The target was alpha-ribazole phosphatase from Polycladomyces, and the binder was a nanobody of 118 residues.

Target sequence: MRLIWVRHGETEGNRQGRYVGHWDDPINERGRQQARMVAERLSRERVSAIYTSDLCRAKETASIIAAHHPLVRLTITPLLRECGFGEWEGRTYDEIAANEEIHLRRWYDDPWCVSPPGGECLQEMEQRISRWLEAVAVCYGSGDTLVAVAHAGPIRLFHAKWVKRNPRALWDFSLPHGGVLAVRRSRDGWEEEPWNPS

Starting nanobody: QVQLVETGGGLVQPGGSLKLSCAASGSISNIIIMGWYRQAPGKQRELVATMSKKGNTLSEDSVKGRFTISRDNAKNTVYLQMNSLKPEDTAVYYCNALVGPYDPTSYWGQGTQVTVSS

Backbone model:
Amino acid sequence: MRLIWVRHGETEGNRQGRYVGHWDDPINERGRQQARMVAERLSRERVSAIYTSDLCRAKETASIIAAHHPLVRLTITPLLRECGFGEWEGRTYDEIAANEEIHLRRWYDDPWCVSPPGGECLQEMEQRISRWLEAVAVCYGSGDTLVAVAHAGPIRLFHAKWVKRNPRALWDFSLPHGGVLAVRRSRDGWEEEPWNPS
Amino acid sequence: QVQLVETGGGLVQPGGSLKLSCAASGSISNIIIMGWYRQAPGKQRELVATMSKKGNTLSEDSVKGRFTISRDNAKNTVYLQMNSLKPEDTAVYYCNALVGPYDPTSYWGQGTQVTVSS
């Protein structure tokens, strides 16, 4: 089974440098351009299924992709949501750091166990991403290609947990908006592969 | 892209001192946290000391009072002054810069060896 992760297009909150998790911020015009570009590149793939986070920025990006695959099922799931940022939602680093810099730094040091106030830690996200991976493994096999439209958090978690098998690698990986992480299931887990559709 | 260059490691006797330097270059305006981690043979990499954009520091308990992190903004350089060194401080010391804040990405230096032995 091949899995192509897509990071949603840019939102205005992203452009302004705000924490965008549960806050249902939509993609902006640049985000729509990013979605159109990745959709055109993905139109060359033989896609078996498209999954998307239920947050509108992911759904919009996924709808633009799905327009190139009209016979492919698009499934919306909350299991692919971004990390909940709780009281940090919609705020900048500097706004939060005015009163909570210690908590911010502890979260950056260990997001697996530390959560934003009223938010979610990555261990909680790992559980729901693991459930999604198990569910798709029942339905799809070798020779299938899945597209998953999601967020930086789930994609970084997947890369650190299942590709690198090193939780401390979380911040070593990043994708631009509309960027792609392509992986293939192997006997021993997941392996990153080049993705260069012409 | 951020490039980090560490200097200042070496061999020192117990009770001695070293000063590590890490110079940052490239796209440095978005660095929110810089500092030092270390990895002893057969052990996991661990935090030593970090400094935020505002100059606030966080240190591992075992080095508090012995190690001091500081910076020179004009040179985009962070320093680790290491005093009262012990054999247990022997490790490769890595500079780390966290670029963010909203799309965090860690950058690492090549590491510099610190060896404390008599």

The site on the target combined a helical surface bearing Y93, E101, R105 and Y108, a basic pair formed by R7 and R156, and loops around Y19 and W171. The nanobody's CDR1 and CDR2 loops lay against the helical surface, while CDR3 also reached the basic pair and both loops. Numbering is sequential along each chain and follows no antibody scheme.

All structures and outcomes were computed, not measured. Each trial mutated the best design so far, and only predicted improvements were carried forward.

## Trial 1: Positions 102, 104 and 105

The binder received Y to M at position 102, P to F at 104 and T to W at 105. The outcome was a decline in predicted binding. Binder Y102 had rested on target G17, R18 and Y19, and binder P104 on target Y108 and W171. The variant could not be placed reliably, so its contacts were unknown.

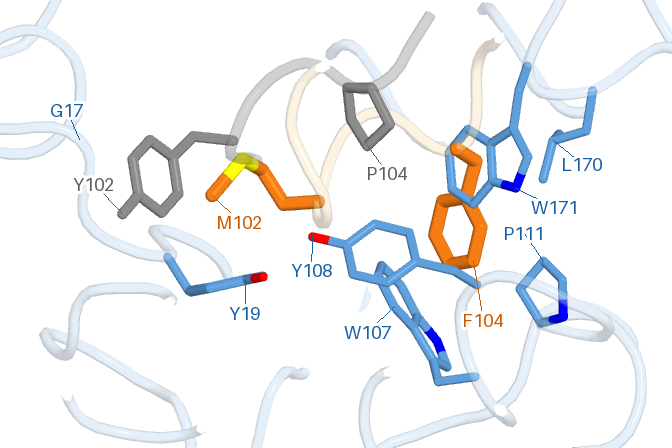
Mutations at 102 and 104, overlaid on the earlier pose near target Y19 and W171, with old side chains gray, new ones orange and target residues blue. Dashes in these pictures mark polar contacts in a single prediction; the description keeps to bonds found in a majority of the models.

## Trial 2: Positions 32, 51 and 58

The bottom line on I to G at position 32, M to D at 51 and L to W at 58 was far poorer predicted binding. No dependable complex emerged. Glycine removed a side chain that had covered target Y93 and Y108, a plausible cost, though inseparable from the other mutations.

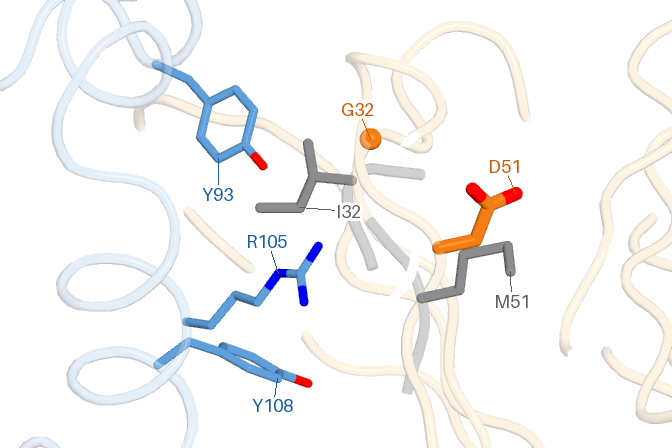
Mutations at 32 and 51, with target Y93, R105 and Y108.

## Trial 3: Positions 52, 54 and 105

Introducing S to E at position 52, K to Y at 54 and T to E at 105 was unfavorable for predicted binding. Binder S52 had hydrogen-bonded to target E101, which a glutamate might repel, but the new pose was too uncertain to tell.

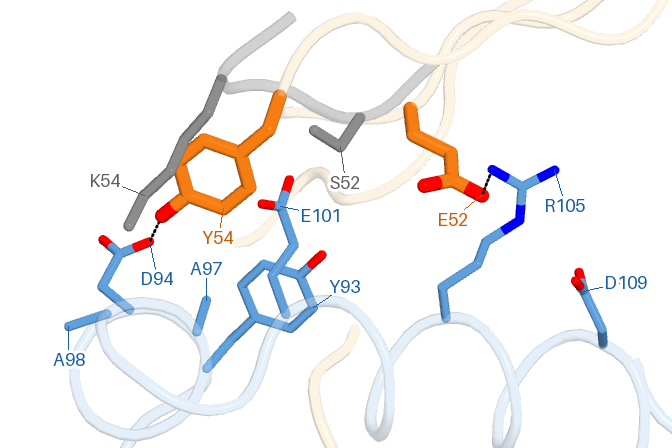
Mutations at 52 and 54, with target A97, E101 and R105.

## Trial 4: Position 50

The variant with T to R at position 50 was predicted to be a far weaker binder than the best design so far. Threonine had hydrogen-bonded to target R105. Arginine gave no trustworthy pose, probably because it put a long, positive side chain against another.

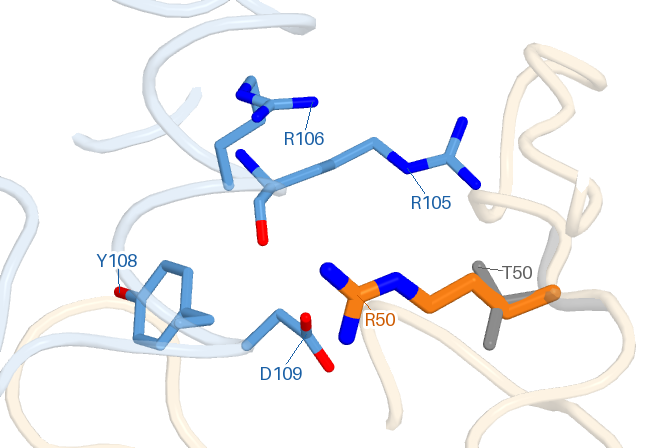
T to R at 50, overlaid on the earlier pose near target R105 and D109.

## Trial 5: Position 104

The mutation P to K at position 104 was classed as reducing predicted affinity. Proline restrains the backbone, and its nonpolar ring had sat against target Y108 and W171. A flexible lysine, charged like nearby target R156, presumably fitted less well, although its placement remained unresolved.

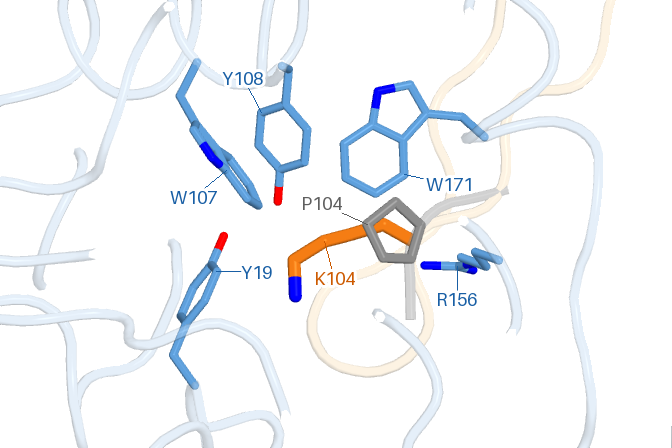
P to K at 104, with target Y108, R156 and W171.

## Trial 6: Positions 52, 58 and 104

With S to T at position 52, L to S at 58 and P to L at 104, the binder's predicted hold was far looser. No reliable structure explained this. Losing the proline may again have contributed, as may disturbing the serine's bond to target E101.

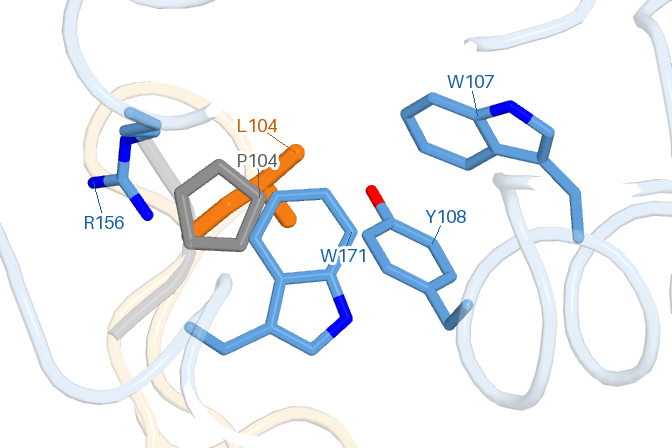
P to L at 104, overlaid on the earlier pose near target Y108 and W171.

## Trial 7: Positions 52, 57 and 103

The binder took S to K at position 52, T to E at 57 and D to E at 103. Predicted binding declined steeply, and the pose became uncertain. Lysine may have repelled target R105, or the longer acid at 103 may have upset the salt bridges to target R7 and R156.

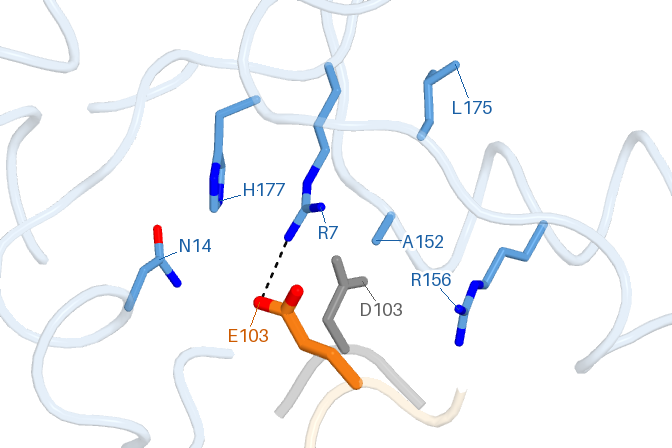
D to E at 103, with target R7 and R156.

## Trial 8: Position 102

For Y to T at position 102, the verdict was greatly improved predicted binding, and the mutation was kept. Threonine lay against target G17, R18 and Y19 just as tyrosine had, so the contacts did not explain the gain. Perhaps the smaller residue fitted there with less strain.

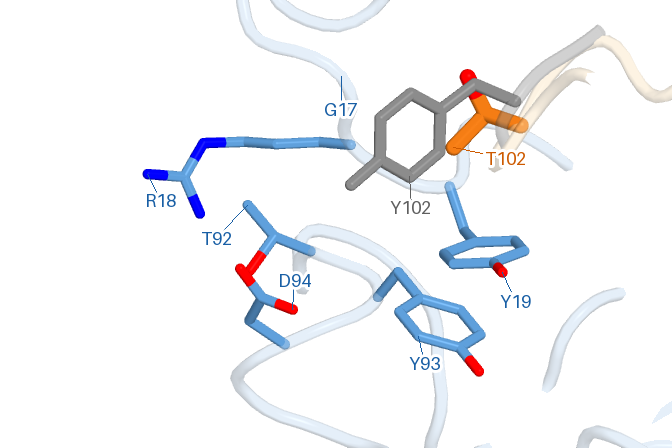
Y to T at 102, with target G17, R18 and Y19.

## Trial 9: Positions 101 and 105

Pairing P to A at position 101 with T to I at 105 was favorable for predicted binding, and both were carried forward. Alanine preserved proline's contacts with target Y93 and Y108. Where threonine had only grazed the surface, isoleucine settled against target D172, F173 and S174, a plausible but unisolated source of the gain. Binder K54 also engaged target A97 and E101, while framework contacts with target D109 and R168 disappeared.

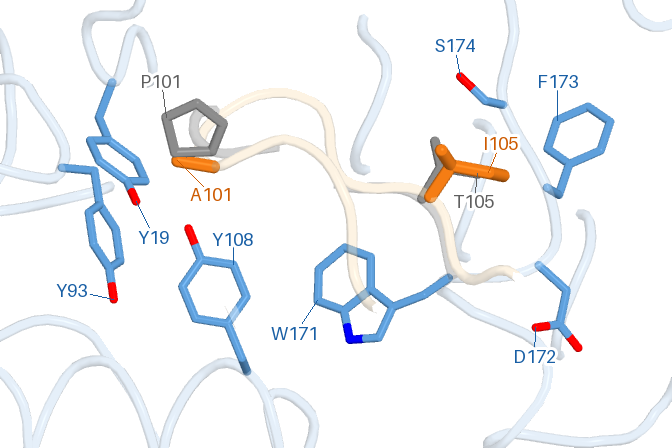
Mutations at 101 and 105, with target Y93, Y108 and F173.

## Trial 10: Positions 30, 54 and 56

The variant with N to D at position 30, K to R at 54 and N to L at 56 was a stronger predicted binder and became the best design so far. Leucine gave up a hydrogen bond to target E101 but packed across E101, I102 and R105, where the carbon stems of the charged residues could offer nonpolar surface. Arginine leaned on target A97 and E101, and position 30 still had no lasting contact.

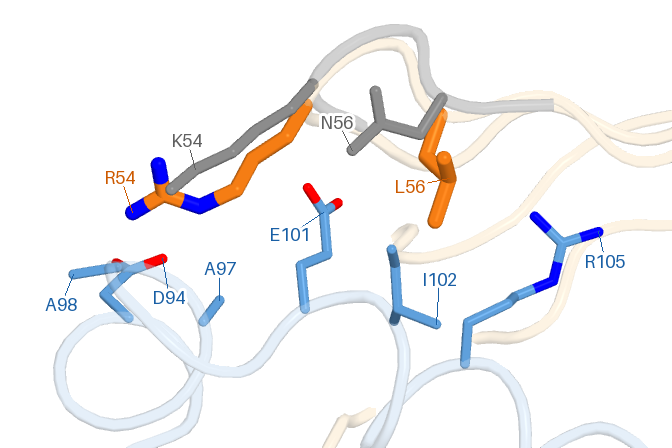
Mutations at 54 and 56, with target A97, E101, I102 and R105.

## Trial 11: Position 57

The mutation T to I at position 57 was classed as roughly neutral for predicted affinity and was not adopted. Neither side chain touched the target consistently.

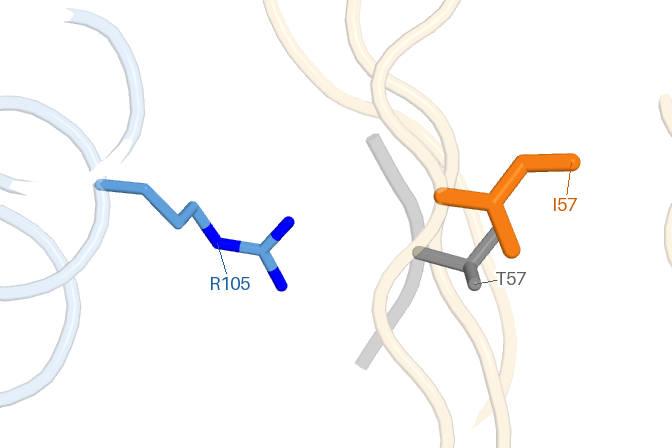
T to I at 57, with target R105.

## Trial 12: Positions 56 and 106

After L to P at position 56 and S to T at 106, the predicted hold was neither appreciably tighter nor looser, so neither was kept. Threonine maintained serine's contacts with target W171. Proline stayed on target E101 but lost I102 and R105, and the contacts did not reveal why that was tolerated.

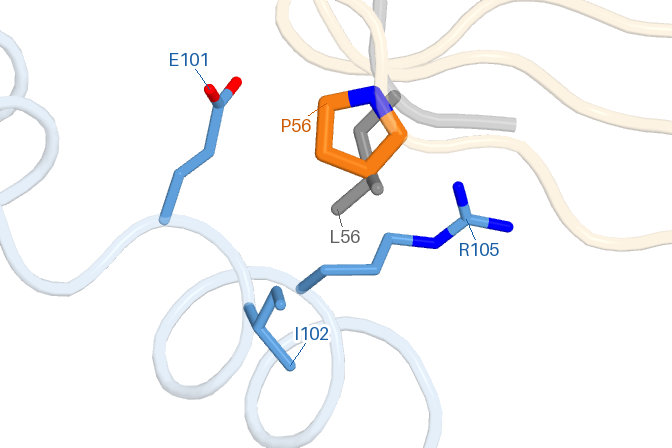
L to P at 56, with target E101, I102 and R105.

## Trial 13: Positions 34, 57 and 106

The binder received M to T at position 34, T to I at 57 and S to R at 106. Predicted binding improved, and all three were retained. Positions 34 and 57 made no persistent contact, and the latter mutation had been neutral alone. Arginine kept serine's packing and backbone hydrogen bond with target W171. Its charge might have suited nearby target D172, but no salt bridge appeared, leaving the gain unexplained.

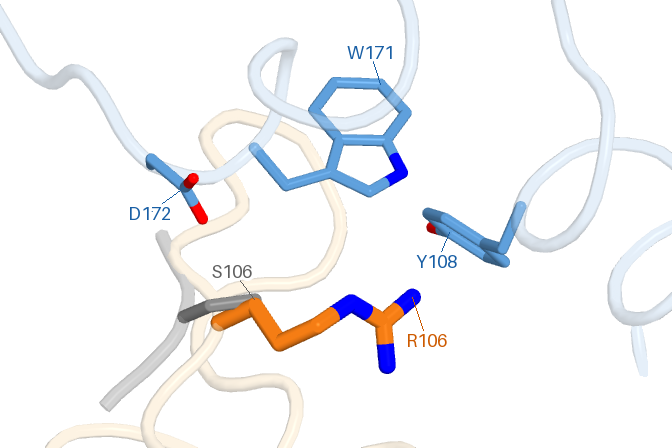
S to R at 106, with target W171 and D172.

## Trial 14: Position 105

The bottom line on I to V at position 105 was essentially unaffected predicted binding, and isoleucine stayed. The shorter valine merely brushed the target, giving up the packing on its D172, F173 and S174. That packing therefore seemed dispensable here, a caution against crediting it for trial 9.

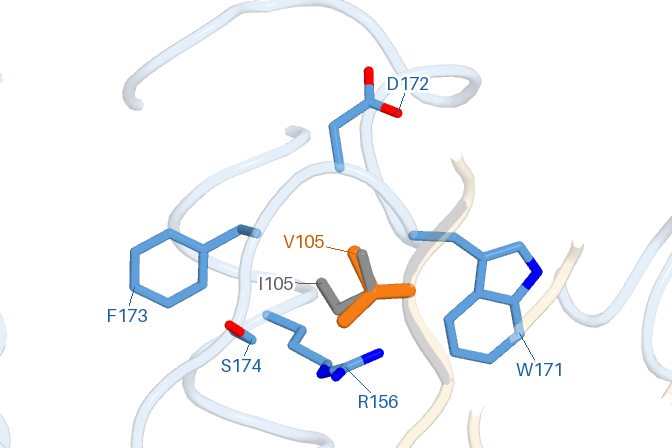
I to V at 105, with target D172, F173 and S174.

## Trial 15: Positions 56, 101 and 103

Combining L to E at position 56, A to L at 101 and D to Q at 103 was strongly unfavorable for predicted binding. Neutral glutamine lost the salt bridges to target R7 and R156. Glutamate shed the packing at 56 and brought a like charge near target E101. Either could have hurt, while position 101 kept its contacts.

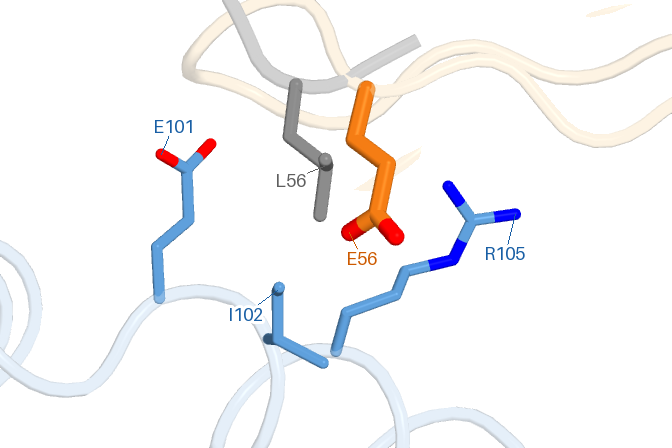
L to E at 56, with target E101, I102 and R105.

## Trial 16: Positions 102, 103 and 104

The variant with T to W at position 102, D to E at 103 and P to Y at 104 was predicted to be a far weaker binder. Tryptophan reached new partners, including target E82, F85 and W107, and tyrosine retained proline's contacts. However, glutamate bridged to target R7 without R156, and binder A101 left target Y93. Three adjacent enlargements may have distorted the loop.

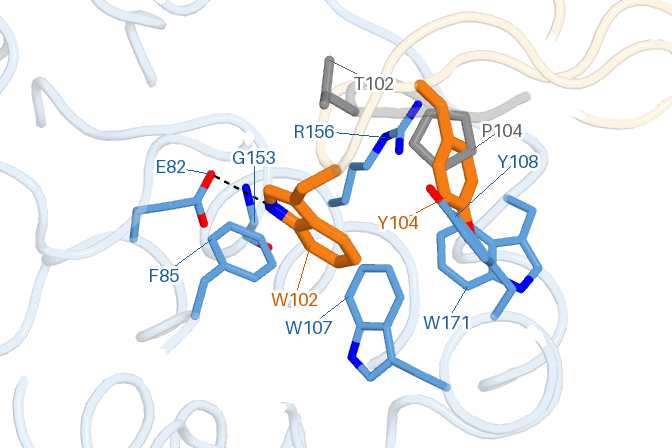
Mutations at 102 and 104, with target E82, F85, Y108 and W171.

## Trial 17: Position 103

The mutation D to Y at position 103 was about neutral for predicted affinity, so aspartate remained. The salt bridges vanished, but tyrosine hydrogen-bonded to target E82 and nestled among target residues including F85, W107, R156 and W171. Aromatic packing apparently made up for the lost charge pairing.

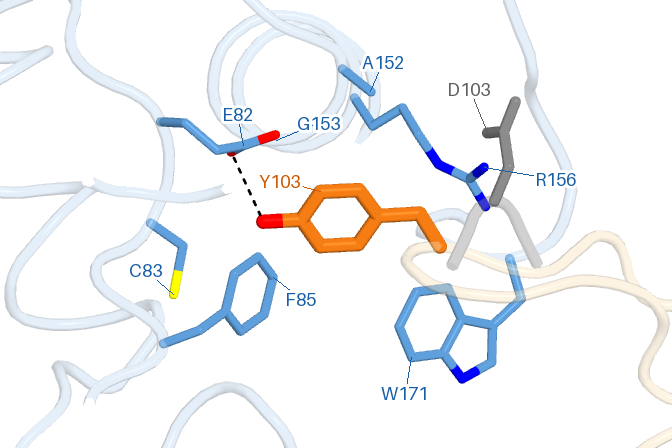
D to Y at 103, with target E82, F85, R156 and W171.

## Trial 18: Positions 50 and 56

With T to M at position 50 and L to Q at 56, the predicted hold became much looser. Methionine touched target R105 and D109 but lacked threonine's hydrogen bond, while glutamine only skimmed target E101 and I102. Since trial 12 had tolerated reduced packing at 56, the lost bond was a reasonable suspect, though neither mutation was tested alone.

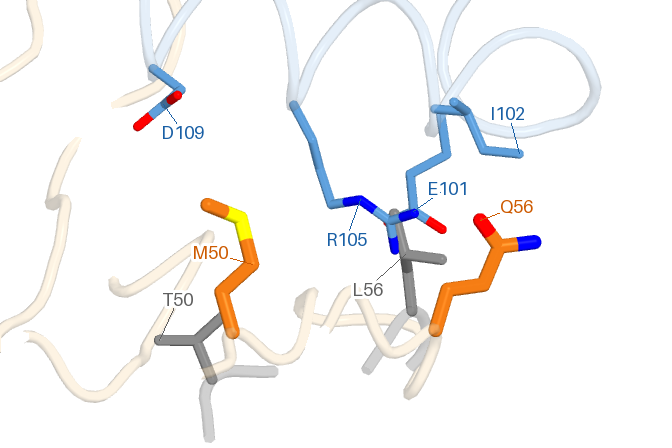
Mutations at 50 and 56, with target E101, I102, R105 and D109.

The best design overall came from trial 13 and was predicted to bind far better than the start, with a confidently modelled interface. Its new residues were D30, T34, R54, L56, I57, A101, T102, I105 and R106.

Final nanobody: QVQLVETGGGLVQPGGSLKLSCAASGSISDIIITGWYRQAPGKQRELVATMSKRGLILSEDSVKGRFTISRDNAKNTVYLQMNSLKPEDTAVYYCNALVGATDPIRYWGQGTQVTVSS

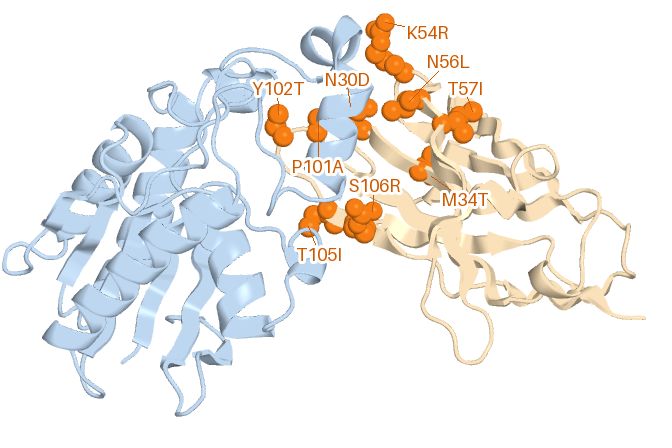
The final complex, with the target pale blue, the binder pale orange and mutated side chains as orange spheres.

In the binder's CDR3, the predictions favored compact residues: alanine at 101, proline at 104 against target Y108 and W171, and threonine at 102, the only gain traced to a single mutation. Position 103 suited either aspartate, pairing with target R7 and R156, or a well-packed tyrosine. Position 105 accepted isoleucine or valine, and 106 bonded to target W171 through its backbone with every side chain tried.

On the helical surface, the favored binder placed I32 and I33 against target Y108, a small hydrogen-bonding threonine at 50 against target R105, and arginine at 54 and nonpolar leucine at 56 along target E101. The predictions argued directly against arginine at 50 and lysine at 104. Less certainly, because the mutations came in groups, they disfavored glycine at 32, charged residues at 52, glutamate or glutamine at 56, and several bulky additions at once in CDR3.